The starting design is an 88-residue minibinder that lays its second and fourth helices, along with an acidic loop, against a STAS/SEC14 domain-containing protein from Actinomycetota. Every structure and effect described here is computed, with no experimental confirmation.

Target: MFDSINLRDEPVPDLLVVVRLGSNTLLDEHLAKSTAECHARWGIWGFSVLEVPGGDFDALARLRPIVTTRRRLLVAHGADLVASGFPLLPTLDGPHWTVTLAAPTVEVFAEVRSHFEGPIENPAWIGRPPPVA

Starting design: MDEAVELIELLAEKSKNPNTAWDYLAYFYPRLSSKFKKAREKAKELLEKLSQYIDEDEDDEYEFDEDDYEVDEIATRLNSLIDKLDSQ

The two are predicted to dock like this:
């Protein structure tokens, strides 16, 4: 039994830029886990990304403070994802989106990953002190 | 505020690892005004305790999944509380 997927009534922005939190979070192992969890919950293969409204990472952090918990980000253009067969669903609270896949396979993982660039340093990341020796 | 203190404590408790807890609390600490003195003191206390367990350069070792966004709702609720009281 799948949970109801409650989509926001939010049109896809013309210039949608999304980030995946972390540098290694699109590797096959991570995508396999993310897509399996998404499928167990909603019956769709997908993974989480966050929209960067107007390129403003501070605004993003105010909307979803989770963004401050990762030093590095992977970046994609939503239009590229959609044109390549990976629709974006406005899931959970904004600016959260689910990138949807046709199947949870290594070939599909490689294709969706090819649209992401980075890693980039996250401008909203506060930073941590050096380890105490 | 008692609610703000509770949310700070819950955020640290529900975070899956000390790095995530640190990052959240480090974000909120400077945003807690004098209206949130107890919460600010609690955040400082927790940041000091966490400092021995964090890793400055840990890069993407932590898994990221859908229930991480559920924990994040504690943080978004705290943001809403801060915005509401600071706007008064």

From helix 2, the binder's Y24, Y27 and F28 gather around the target's P65, while W22 and D23 meet R128 in the target's C-terminal tail. The acidic loop runs past the target's S23, K33 and R72. From helix 4, the binder's Y69 rests on the target's S48, L50, I66 and H96, and D72 pairs with the target's R64. Each new design is made from the best so far, called the working design, and is compared with it.

Carrying E56→D, the binder is unchanged in predicted binding. The loop glutamate lies against P129 and P130 of the target's tail, whereas the shorter aspartate only grazes R71, R128 and P129. The charge is preserved, and the extra reach seems to contribute little. E56 stays.

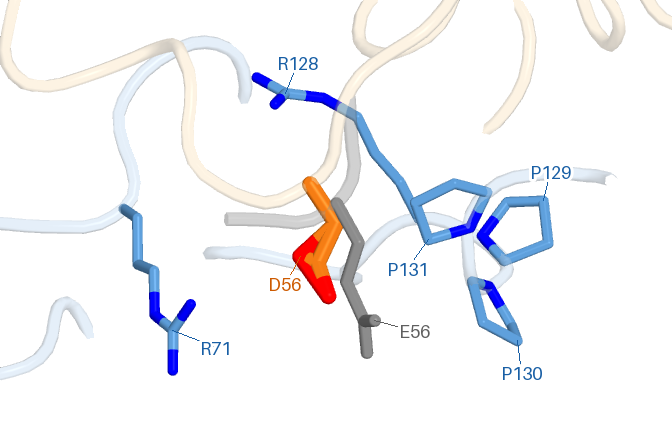
E56→D near the target's R71 and R128 to P131, with the old side chain in gray, the new one in orange and target residues in blue. Here and below, any dashes link polar atoms that lie close in one sampled model; only those that persist from model to model count as bonds in the text.

The computed binding call for F28→M is a loss. Phenylalanine in helix 2 sits against the target's P65, which methionine hardly reaches, and the binder's neighboring Y27 loses that proline too. Aromatic faces stack well on proline rings, so a flexible chain is plausibly a poorer partner. The mutation is dropped.

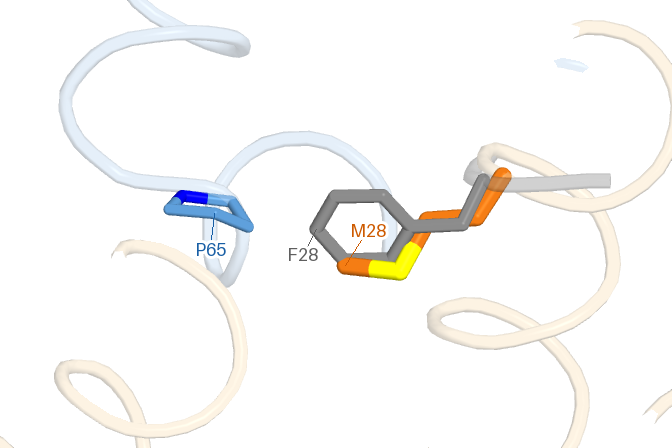
F28→M beside the target's P65.

With F28→W, the modelled interaction with the target suffers. Tryptophan still lies against the target's P65, so the contacts do not explain the decline. Taken with methionine, it suggests that the size and shape of phenylalanine matter, beyond being hydrophobic or aromatic. F28 remains.

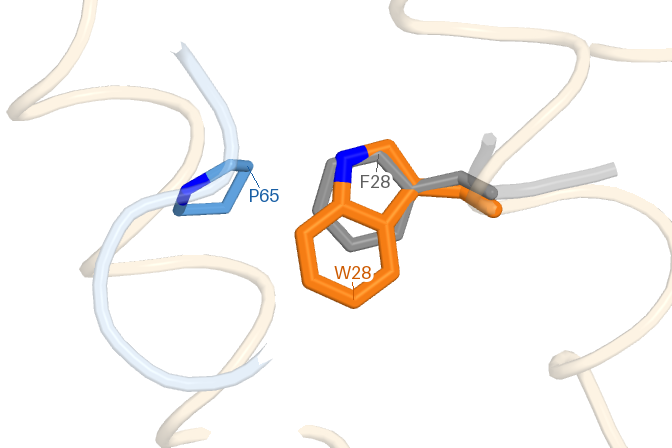
F28→W beside the target's P65.

D60→P leaves expected binding about where it was. The loop aspartate hydrogen-bonds to the target's S23, while proline gives up that bond and leans on the target's R70. The binder's E58 and D59 pick up hydrogen bonds to the target's R128 and R71, so the loop appears to trade one set of contacts for a comparable one. The working design keeps D60.

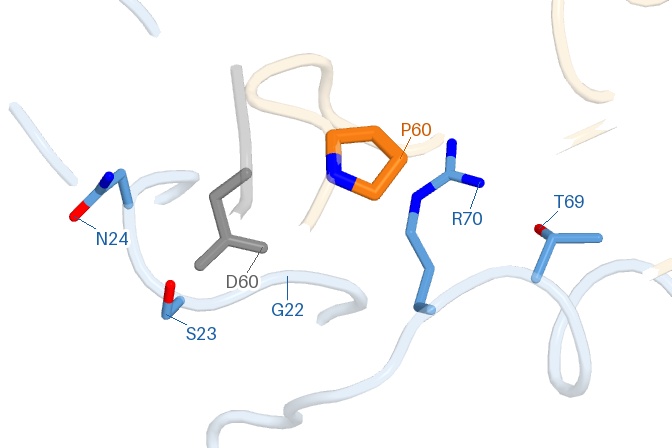
D60→P with the target's G22, S23, N24, T69 and R70.

For F64→Y/Y69→H/T76→S, the predicted result is a loss. At binder position 64, tyrosine keeps the target's L21 and I66 but exchanges R20 for H96. Histidine at 69 leaves the patch formed by the target's S48, L50, I66 and H96 and lies against R64 and L92. Serine at 76 hydrogen-bonds to the target's R64, where threonine simply rested. Vacating the Y69 patch is a plausible cost, but the three mutations cannot be judged separately, and none is kept.

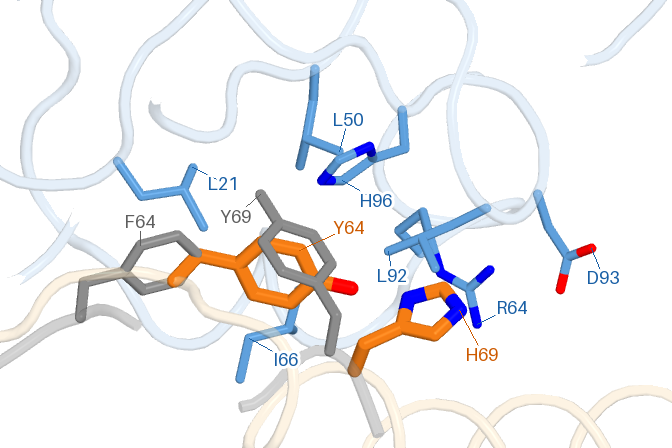
F64→Y and Y69→H among the target's L21, L50, R64, I66, L92, D93 and H96.

The computed interaction between the target and the E73→T variant is essentially unaffected. This helix 4 glutamate has no lasting contact with the target, and threonine only brushes the target's R64. Nearby contacts shuffle without net benefit, as suits a position at the rim of the interface. E73 is retained.

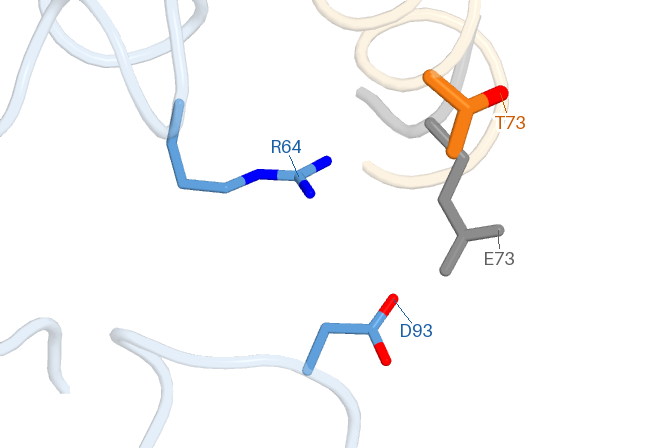
E73→T near the target's R64 and D93.

Carrying D72→S, the binder is severely impaired in predicted binding. Just one position away from E73, this aspartate forms a salt bridge with the target's R64, fits against P65 and I66, and hydrogen-bonds to the I66 backbone. Serine is shorter and uncharged, and scarcely reaches R64 or I66. The binder's Y69 also loses the target's S48, L50 and H96, which suggests that D72 helps seat this part of helix 4. The aspartate stays.

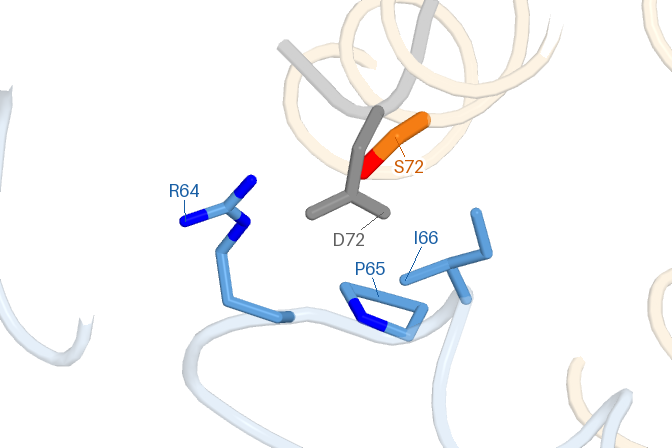
D72→S facing the target's R64, P65 and I66.

The modelled call for Y24→E/A26→M/Y69→I is a large loss. The complex has no reliable predicted arrangement, so new contacts cannot be read. Beforehand, the binder's Y24 covers the target's P65, I66 and T69, its Y69 fills the patch beside the target's L50, and A26 is only just in reach of the target's I126. Removing both rings, one in exchange for a charge, probably strips away important nonpolar packing, although no single mutation can be blamed. All three are discarded.

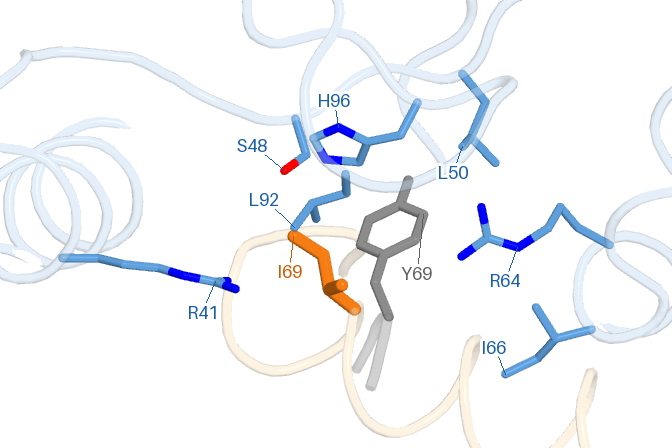
Y69→I with the target's R41, S48, L50, R64, I66, L92 and H96.

With W22→Y, the predicted interaction benefits. Tryptophan in helix 2 lies against the target's R128 and P129. Tyrosine keeps the R128 contact and adds a hydrogen bond to the P129 backbone. The binder's Y29 now touches the target's V132 and bonds to its backbone, and D23 reaches the target's W125. A smaller ring with a hydroxyl at its tip seems to let the tail settle more fully on the binder. This variant becomes the working design.

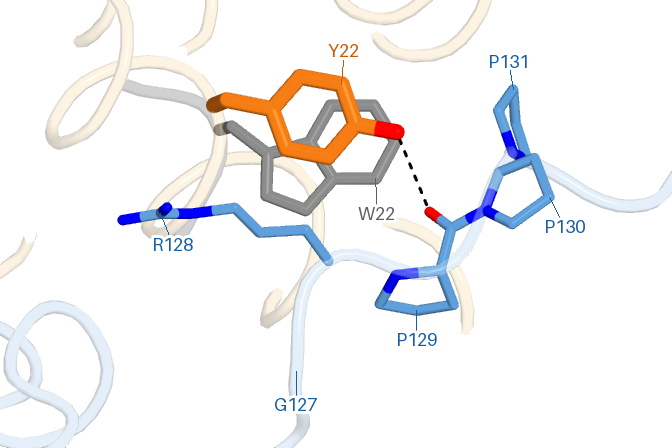
W22→Y against the target's tail from G127 to P131.

D23→N weakens expected binding. The helix 2 aspartate forms a salt bridge with the target's R128. Asparagine has nearly the same shape, keeps the contacts with the target's T69 and W125, and even bonds to the T69 backbone, but it has no charge to offer the arginine. The bonds from the binder's Y22 and Y29 to the tail disappear as well, so the salt bridge may help hold the tail in place. D23 is kept.

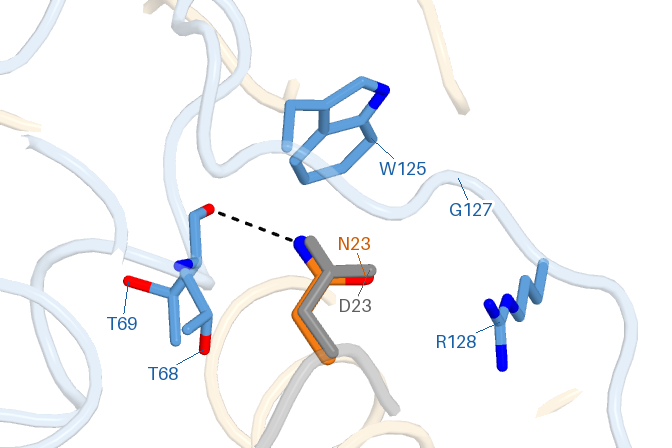
D23→N among the target's T68, T69, W125, G127 and R128.

The computed call for A26→L/E61→D/Y62→G is a loss. Leucine in helix 2 reaches the target's I126 and R128, where alanine only skims I126. In the loop, position 61 moves from a faint contact with the target's H30 to one with N24, and glycine at 62 lacks the former backbone hydrogen bond to the target's R70. The binder's Y22 also loses its bond to the target's P129, and F28 slips off the target's P65. Added bulk at 26 may disturb the seating of helix 2, but this design alone cannot establish that. The set is not adopted.

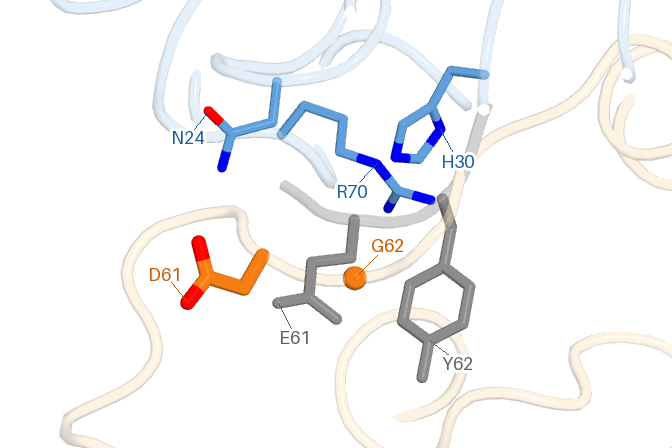
E61→D and Y62→G near the target's N24, H30 and R70.

The modelled interaction between the target and the E48→K variant suffers. This helix 3 residue is marginal in both forms: glutamate grazes the target's P131, and lysine grazes P131, V132 and A133. Yet the binder's Y29 loses its contact with the target's P131 and its bond to V132. The charge reversal may shift the end of the arginine-bearing tail into a less favorable position. E48 remains.

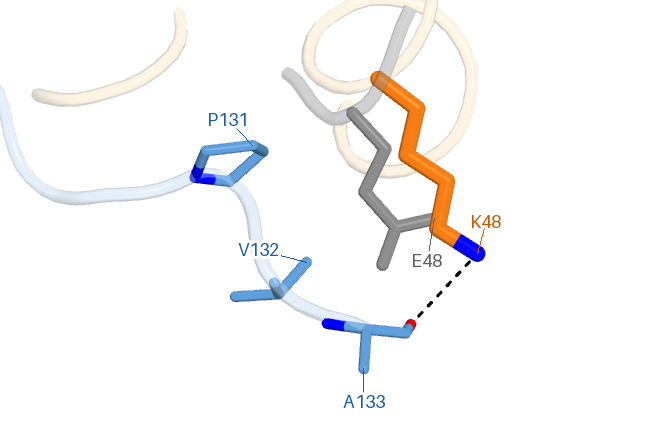
E48→K beside the target's P131, V132 and A133.

Carrying E61→D/Y62→G/N79→S, the binder is improved in predicted binding. The shorter acid at 61 now hydrogen-bonds to the target's N24. Glycine at 62 gives up the backbone bond to the target's R70 but may let the loop bend more freely, and serine at 79 preserves asparagine's bond to the backbone of the target's R62. Elsewhere, the binder's F64 gains contact with the target's R20, and D65 forms a salt bridge with the target's K33. The same two loop mutations fared worse alongside A26→L, so their companion matters, though we cannot tell whether leucine hurts, serine helps, or both. All three mutations join W22→Y in the working design.

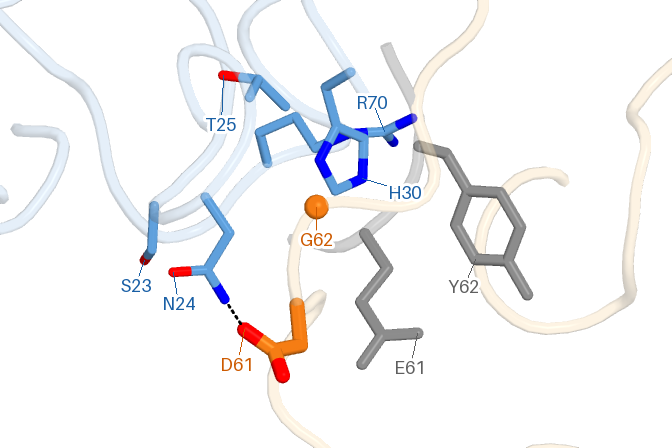
E61→D and Y62→G with the target's S23, N24, T25, H30 and R70.

For D72→L, the prediction is a large loss of binding, and the complex can no longer be placed with confidence. Leucine is close to aspartate in shape but can neither pair with the target's R64 nor accept a hydrogen bond from the I66 backbone. Since a small polar residue and a hydrophobic one both fare badly here, the carboxylate itself is probably what the site needs. D72 stays.

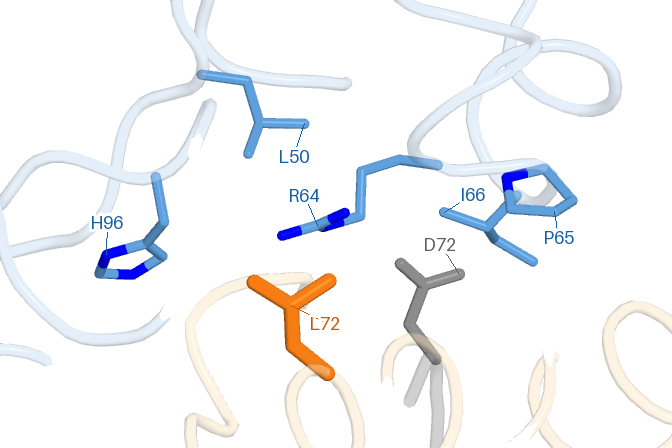
D72→L with the target's L50, R64, P65, I66 and H96.

With E66→A, the computed interaction suffers. In the working design, this helix 4 glutamate forms a salt bridge with the target's R20 and hydrogen-bonds to S34 and S48. Alanine keeps a backbone bond to S48 but lies against the target's R41 and W42, and the binder's F64 loses the target's R20 and R70. A methyl group cannot supply that polar network, which likely positions the end of the loop. The mutation is rejected.

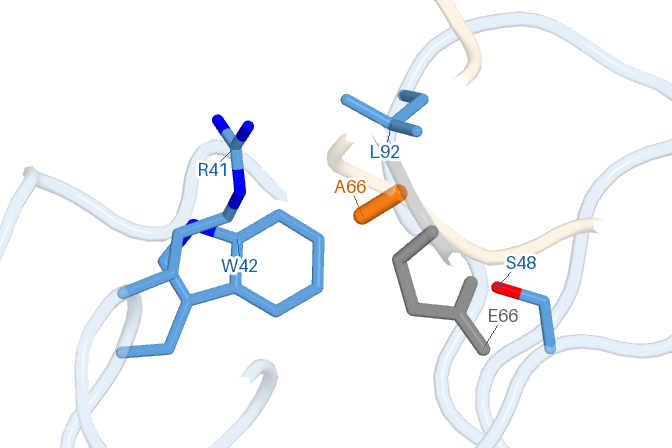
E66→A near the target's R41, W42, S48 and L92, with the old binder laid onto the new pose.

F36→L makes no appreciable difference to expected binding. Neither side chain at this loop position has a persistent contact with the target, so exchanging one hydrophobic residue for another has little to act on at the interface. F36 is left in place.

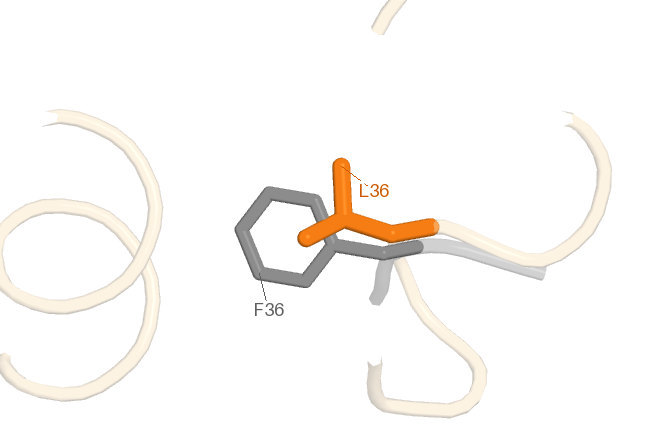
F36→L, with no target residue close enough to be drawn.

The modelled call for D23→N/D59→E/T76→V is a loss. Asparagine at 23 replaces the salt bridge to the target's R128 with a hydrogen bond. The longer acid at 59 switches its salt bridge from the target's R72 to R71 and also reaches W125 and R128. Valine at 76 rests on the target's R64 but has no hydroxyl for threonine's bond to the target's L63 backbone. D23→N was unfavorable alone in an earlier working design and may contribute again, while the effects of the other two remain unresolved. None is carried forward.

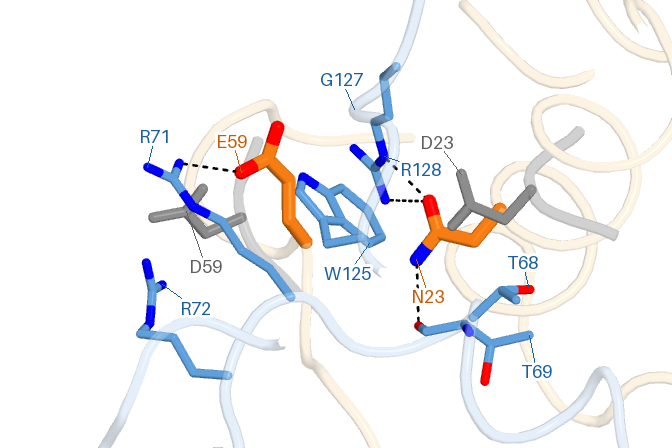
D23→N and D59→E among the target's T68, T69, R71, R72, W125, G127 and R128.

The best design overall carries W22→Y/E61→D/Y62→G/N79→S. Its interface is modelled with confidence, and it is predicted to bind far better than the starting design.

Final design: MDEAVELIELLAEKSKNPNTAYDYLAYFYPRLSSKFKKAREKAKELLEKLSQYIDEDEDDDGEFDEDDYEVDEIATRLSSLIDKLDSQ

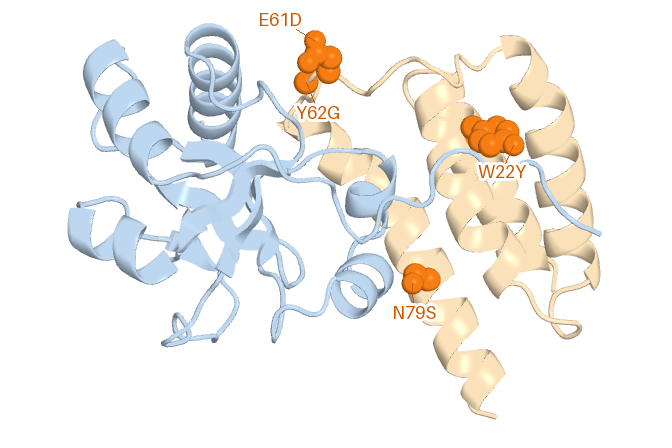
The whole final complex, with the target in pale blue, the binder in pale orange and the side chains that differ from the start as orange spheres.

For this target, the predictions favor well-placed acids around a set of aromatic contacts. The strongest preference is for aspartate at binder position 72, facing the target's R64 and I66 backbone. Glutamate at 66 serves the target's R20, S34 and S48, and aspartate at 23 pairs with the target's R128. Phenylalanine is favored at binder position 28, against the target's P65, and tyrosine at 22, where it bonds to the tail backbone, as Y29 does farther along. The binder's Y24 and Y69 also look worth preserving, though they were changed only in combinations, and D61, G62 and S79 are supported only as a set.

The predictions argue against neutralizing the acids at binder positions 23, 66 and 72, putting methionine or tryptophan at 28, or placing lysine at 48, and they suggest caution with bulk at 26. Binder positions 36, 56, 60 and 73 tolerate the substitutions tried but gain nothing from them.